# Substitutions in a minibinder against an AraC-like DNA-binding protein

The target was an AraC-like DNA-binding protein from Hyphomicrobiales.

Target sequence: MDIGKASQQALSSALLEGLARFRAAGTGGSLVHGENLFSYCALAKERLIAIELPHPILGVVVSGAKEVWRGMNGSALRAGSLFVLPAKTKMDILNLPDESHGFYQSLILEVPDASVLLEASVPSTIADRRRAAVEPLQVELTPHLVDAVIHAASAIADGPAQSSVRRSRLTELLALLHGDPAARPMFDVSITGRVLGLIASDLSLDWRAPEVARMIGLSESTMRRRLAEEGISFAKLLRRERMLAARHLMAQRESAQAAAIAVGYASRAHFAKRFRAAFGSNPSTLRHSDLMLNG

Starting binder sequence: MHFPGLTSRQYFEAYFVLNQFENKVKANGGKVDEADLAEAVEKLYALAVKAGQIKEEYKEMLRQIAEILPPEERKAFLAYLKELD

Predicted complex (target, then binder):
Amino acid sequence: MDIGKASQQALSSALLEGLARFRAAGTGGSLVHGENLFSYCALAKERLIAIELPHPILGVVVSGAKEVWRGMNGSALRAGSLFVLPAKTKMDILNLPDESHGFYQSLILEVPDASVLLEASVPSTIADRRRAAVEPLQVELTPHLVDAVIHAASAIADGPAQSSVRRSRLTELLALLHGDPAARPMFDVSITGRVLGLIASDLSLDWRAPEVARMIGLSESTMRRRLAEEGISFAKLLRRERMLAARHLMAQRESAQAAAIAVGYASRAHFAKRFRAAFGSNPSTLRHSDLMLNG
Amino acid sequence: MHFPGLTSRQYFEAYFVLNQFENKVKANGGKVDEADLAEAVEKLYALAVKAGQIKEEYKEMLRQIAEILPPEERKAFLAYLKELD
Repeated sequence: MDIGKASQQALSSALLEGLARFRAAGTGGSLVHGENLFSYCALAKERLIAIELPHPILGVVVSGAKEVWRGMNGSALRAGSLFVLPAKTKMDILNLPDESHGFYQSLILEVPDASVLLEASVPSTIADRRRAAVEPLQVELTPHLVDAVIHAASAIADGPAQSSVRRSRLTELLALLHGDPAARPMFDVSITGRVLGLIASDLSLDWRAPEVARMIGLSESTMRRRLAEEGISFAKLLRRERMLAARHLMAQRESAQAAAIAVGYASRAHFAKRFRAAFGSNPSTLRHSDLMLNG
Repeated sequence: MHFPGLTSRQYFEAYFVLNQFENKVKANGGKVDEADLAEAVEKLYALAVKAGQIKEEYKEMLRQIAEILPPEERKAFLAYLKELD
């Protein structure tokens, strides 16, 4: 028996045992355990074709097995595997229920701004390469990493009373992950996220694509191309964030006029038109008859 | 699949709703039950509200239902989405 493989199996078993409090009871869909911590469950074999996640995730297969395909590159993940799925990357996924219980479960932690939380630079030698598409998905376990995963998940599930403890445990987990090639996608900052981080500082400013691109170290054409690859234009991103912020201000009882000014609209008429365009219809008022195909 | 403006949990929940609807269509021999379609739309919309999506975003998410529908139902559903305000 390979001693290294036996150690990984022992660490996988320890990880599963330490996460026993998160085992679900036969319900499909998502189950929230705490802030950014949830399970995804399936009751039958499930194929997910061309899935693209909005954010990178750290996951543990709790029950059953998962296969992840990026083109011809396949990864098999058994129960007790710790893995990272990248954002904005097309993947085909197969979720396989456990034969004993007929149940698939993964425990998932989303850390949208892992680099910010860790306050560390991403290793430039890895981040500068253009061909990282086939990096491993499975994170190699160590005793400290197993403990860190269990402690972070438990702190989140225990609730918000000890926010400094939760932050400390998340920071430790991220520090341990930072050097593993499989975890690299957790620390990539999307172009949408970089642009948002800049414009959100003051949505009222006259943000221009060339200046924003320069501020994040890119040519305008590169920024526009990469935003388009993420499904949005600069103009749409700015407009979206202004409308969301305005809605939030009005929910906090600010007047429509004050909200318009705060998000950069000089004309209340233009603001009102844009706001109605963004939020005017409410599909929750859909009647069953509106969907009828007269069949 | 594209689910703009969602967290990863909300993305997985939206996928679960779509997958369940697709399974119901398959189980019904490819025929669409109007109640199943309405349920899928309502569940995705509830998710969109919880996520704070703007109109462009939830219409795009609802458009994913069209990919499950047979051609005649797809055409009617896409027309419905065009008129949604």

All structures and outcomes here were predicted by computation, and none was tested experimentally.

## R9Y, L37W, K55T and E57D

The variant combining R9Y, L37W, K55T and E57D scored far below the starting design. Binder R9 had hydrogen-bonded to target S30, and binder E57 had formed a salt bridge with target R240. The variant could not be placed reliably on the target, leaving the cause unresolved.

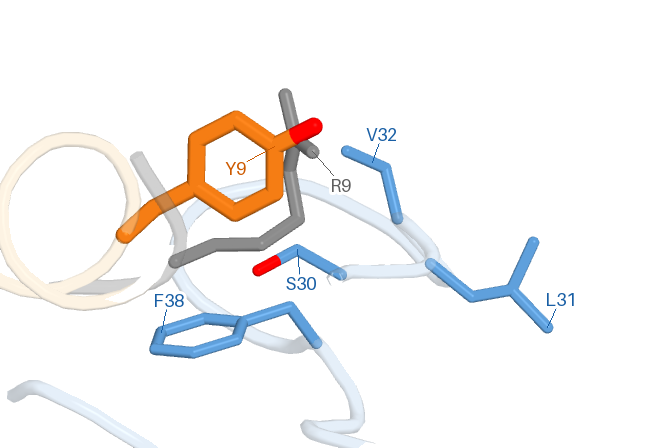
R9Y beside target S30, V32 and F38, with the old side chain gray, the new one orange and target residues blue. The close-ups each come from a single predicted structure, whose polar contacts are dashed; a bond that most other predictions lack is treated as absent in the text.

## S8V

S8V, in helix 1, scored above the starting design and became the running best. Serine had hydrogen-bonded to target H55 and E110. Valine kept the backbone bond to E110 and packed against target P54, H55 and I57, suggesting that this partly hydrophobic site preferred a small nonpolar group to a hydroxyl.

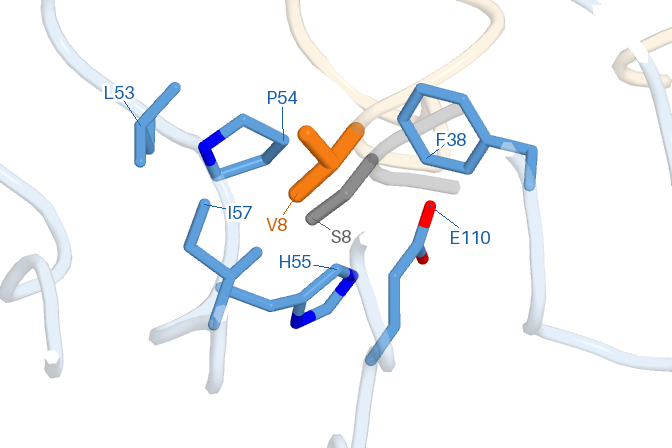
S8V beside target P54, H55, I57 and E110.

## Y11L, Y45M, A51V and K55E

Together, Y11L, Y45M, A51V and K55E scored below the running best. In a different pose, binder L11 lacked tyrosine's hydrogen bond to the target E52 backbone and its contact with target P54, while binder positions 45 and 55 disengaged. Any of these losses could have contributed.

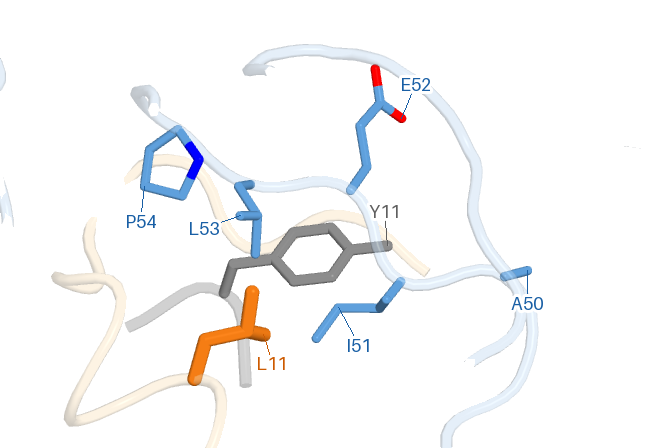
Y11L beside target I51, E52, L53 and P54.

## E34Q, Y45W, E57D and L62M

With E34Q, Y45W, E57D and L62M, the binder scored below the running best. The pose shifted, and none of the new residues in helices 2 and 3 held a steady contact. The shorter aspartate may have failed to reach target R240, but its effect was not isolated.

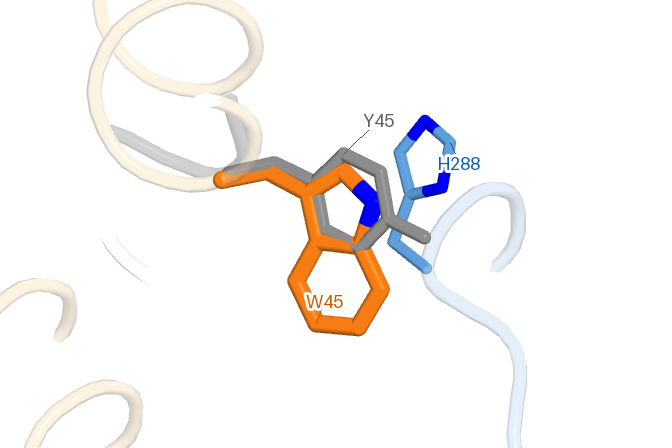
Y45W near target H288, with the old binder laid onto the new pose.

## E34A, E56A, E57D and A76F

The combination of E34A, E56A, E57D and A76F scored far below the running best. The three glutamates had touched target L293, K236 and R240, respectively. These contacts vanished as the binder moved, and its new phenylalanine in helix 4 supplied no replacement.

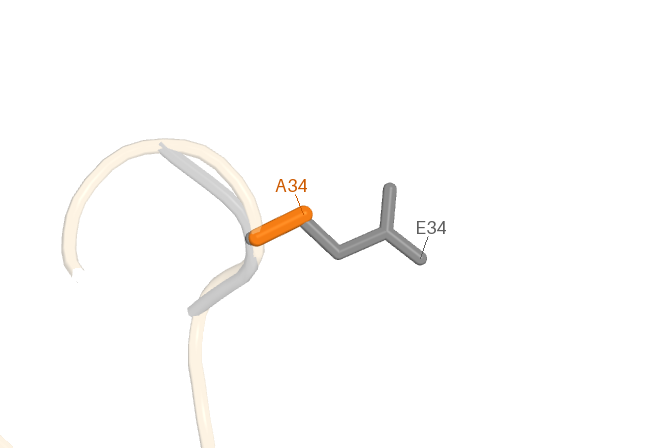
E34A, with the old binder laid onto the new pose and no target residue near enough to draw.

## L69I

The loop substitution L69I scored below the running best. Neither side chain touched the target consistently, so the contacts offered no explanation.

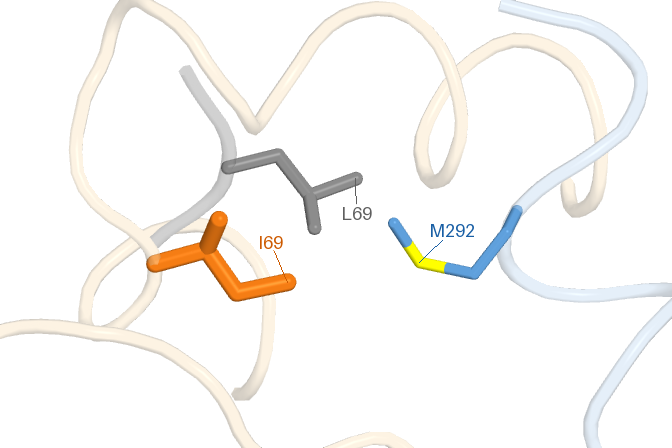
L69I near target M292.

## F16H, L37F, Y45H and L62I

A variant carrying F16H, L37F, Y45H and L62I scored above the running best, and all four substitutions were carried forward. In helix 1, binder H16 added a hydrogen bond to target Y40, which a phenylalanine side chain could not provide. In helix 2, binder F37 lay against target L286, R287, H288 and L291, whereas leucine had touched L293. Binder position 45 exchanged target P283 for N282 and S284, and binder I62 made no steady contact. The new bond and broader packing were both plausible contributors.

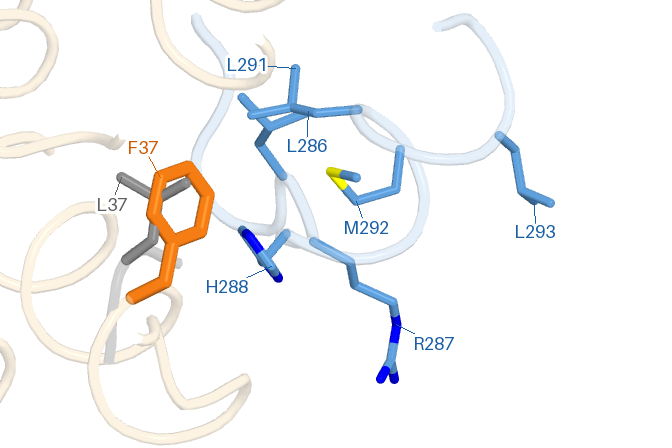
L37F beside target L286, R287, H288 and L291.

## V8I, F37Y, A38D and E56N

V8I, F37Y, A38D and E56N jointly scored below the running best. In a shifted pose, binder I8 and Y37 kept their predecessors' packing partners, although I8 lost the backbone bond to target E110. Binder D38 gained a salt bridge to target R287, while E56N removed one to target K236. The gain apparently did not offset the other changes.

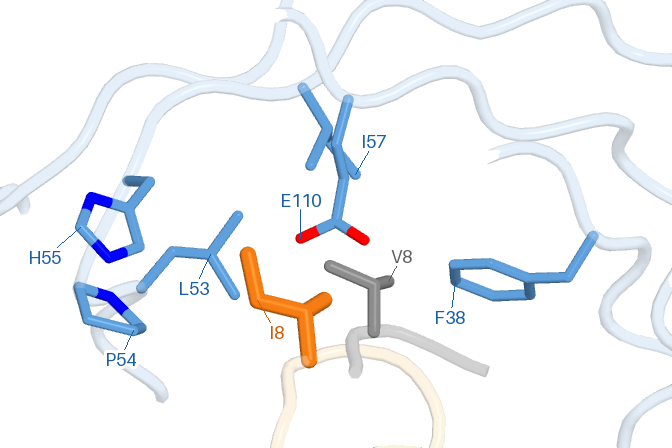
V8I beside target P54, H55, I57 and E110.

## F12L, K55V, E56W and L84R

The variant with F12L, K55V, E56W and L84R scored far below the running best. From helix 1, F12 had spanned target F38, Y40, L48, I51 and L53; leucine reached only the first two. Poorer filling of this hydrophobic patch probably mattered, but the pose also moved and the other three positions lost their contacts.

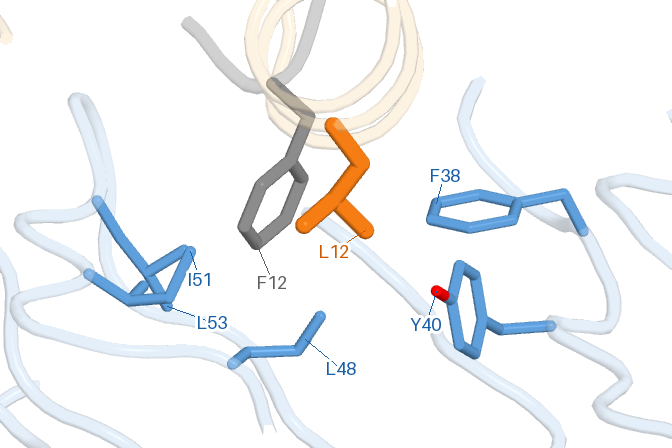
F12L beside target F38, Y40, L48, I51 and L53.

## Y15I

On its own, Y15I in helix 1 scored below the running best. Tyrosine had rested on target L48 and I51 and hydrogen-bonded to the target I49 backbone. Isoleucine retained only I51, suggesting that the site rewarded the reach of a ring tipped with a hydroxyl.

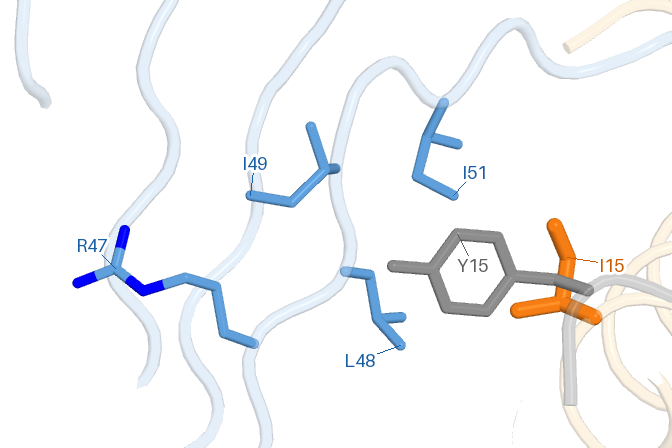
Y15I beside target L48, I49 and I51.

## E34D

E34D, in helix 2, scored about level with the running best and was not kept. Aspartate preserved glutamate's contacts with target R287, H288 and S289. An extra hydrogen bond to S289 brought no evident benefit.

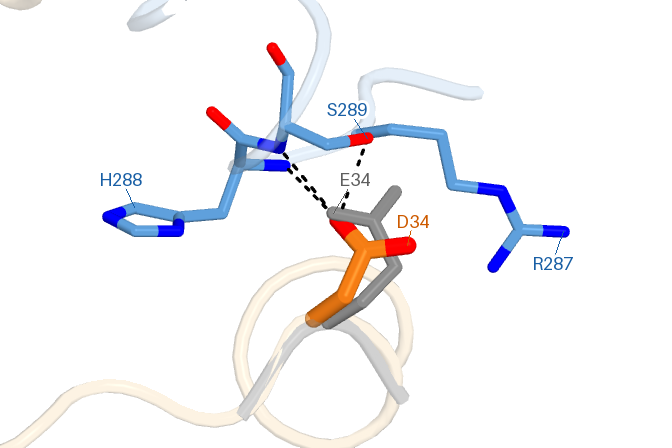
E34D beside target R287, H288 and S289.

## R9D

Reversing a charge in helix 1, R9D scored far below the running best. Arginine had lain across target S30, V32 and F38, whereas aspartate touched only F38. A short, strongly hydrated carboxylate was probably ill suited to this largely nonpolar surface.

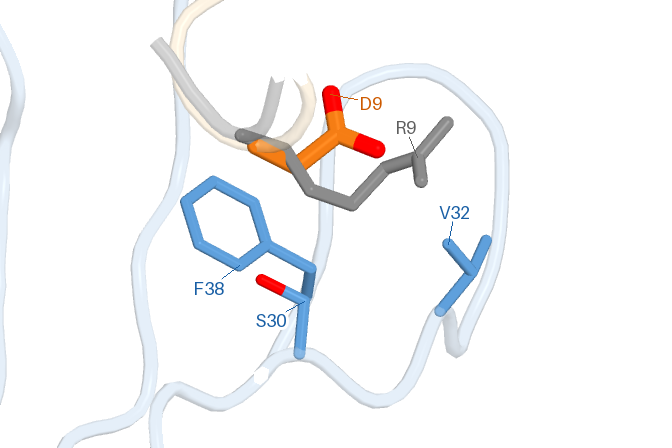
R9D beside target S30, V32 and F38.

## I54T

The loop variant I54T scored above the running best and replaced it. Isoleucine had packed against target R240, A278 and F279; the smaller, polar threonine only grazed target R247 and L291. As the pose shifted, binder M1 and R9 gained hydrogen bonds to target E52 and S30, respectively, and binder F12 reached target I57, although binder V8 lost its bond to target E110. The benefit may therefore have come indirectly, from reseating helix 1.

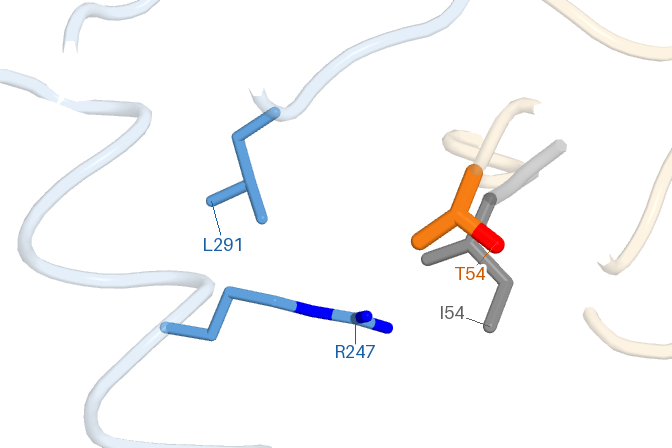
I54T near target R247 and L291, with the old binder laid onto the new pose.

## T7S

Just before helix 1, T7S scored far below the running best. Both residues merely brushed the target, but the pose moved and the contacts just gained by binder M1, R9 and F12 disappeared. Threonine may have helped to position the helix.

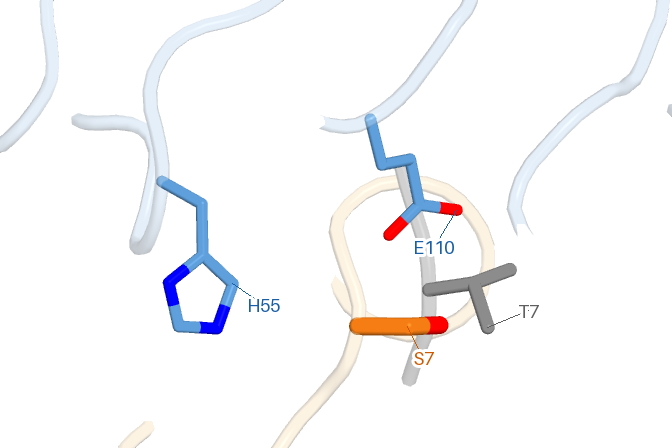
T7S near target H55 and E110.

## E22D

With E22D in helix 1, the binder scored on a par with the running best, which stayed in place. The pose shifted, but neither acidic side chain steadily engaged the target.

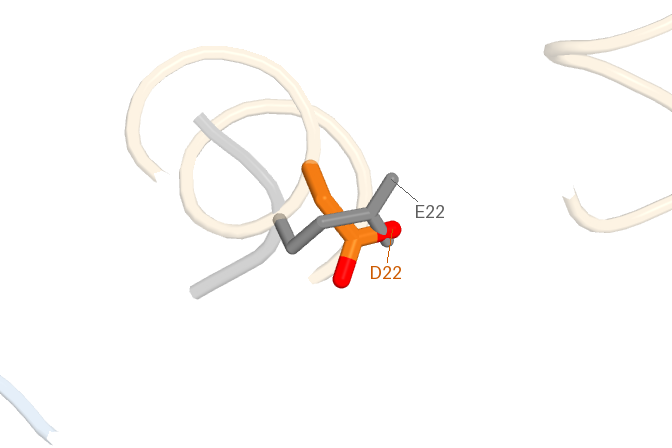
E22D, with no target residue near enough to draw.

## R9V

R9V scored about the same as the running best and was not adopted. Valine kept contact with target F38 but gave up target V32 and the hydrogen bond to S30. Arginine thus seemed dispensable. Aspartate's earlier penalty more likely reflected its charge than its short reach, although that substitution preceded I54T.

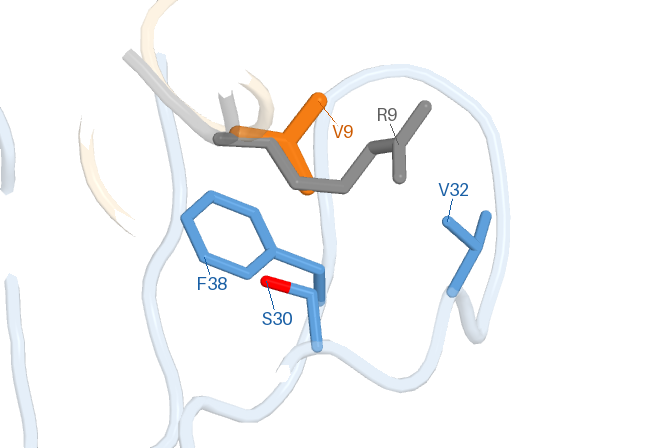
R9V beside target S30, V32 and F38.

## The final design

The overall best carried S8V, F16H, L37F, Y45H, I54T and L62I. It scored far above the starting design, and its interface was confidently predicted.

Final binder sequence: MHFPGLTVRQYFEAYHVLNQFENKVKANGGKVDEADFAEAVEKLHALAVKAGQTKEEYKEMIRQIAEILPPEERKAFLAYLKELD

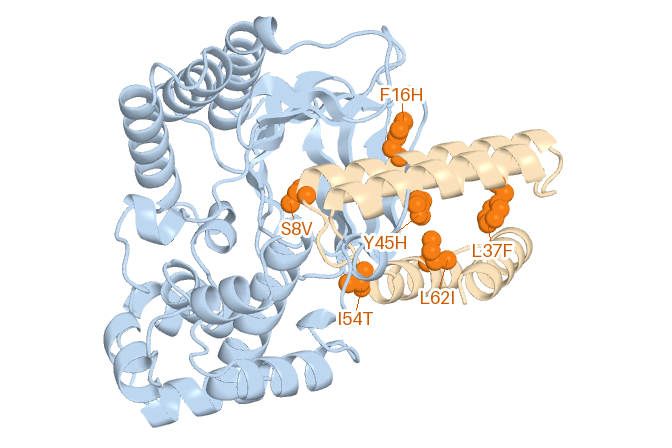
The final complex, with the target pale blue, the binder pale orange and side chains that differ from the start as orange spheres.

## What this target wants from a binder

The predictions favored an interface carried by binder helix 1, lying on the hydrophobic surface around target F38, Y40, L48, I51 and I57. On the binder, this meant a compact nonpolar valine at 8, a broad phenylalanine ring at 12, and a tyrosine at 15 that both packed and bonded to target backbone. Position 9 accepted arginine or valine. Histidine at 16, never tested alone, finished with hydrogen bonds to target G29 and E46.

Beyond that helix, binder M1 paired with the target A50 backbone, binder H45, V49, Q53 and Y58 gathered around target L293, and binder E57 formed a salt bridge with target R247. Binder F37 was no longer among the contacts. Threonine was favored at binder positions 7 and 54 despite little direct contact, probably through its influence on the pose.

The predictions disfavored aspartate at binder position 9, serine at 7, and isoleucine at 15 or 69. Variants with leucine at 11 or 12, or aspartate at 57, also scored lower, but those substitutions always came with others and remained suspects only.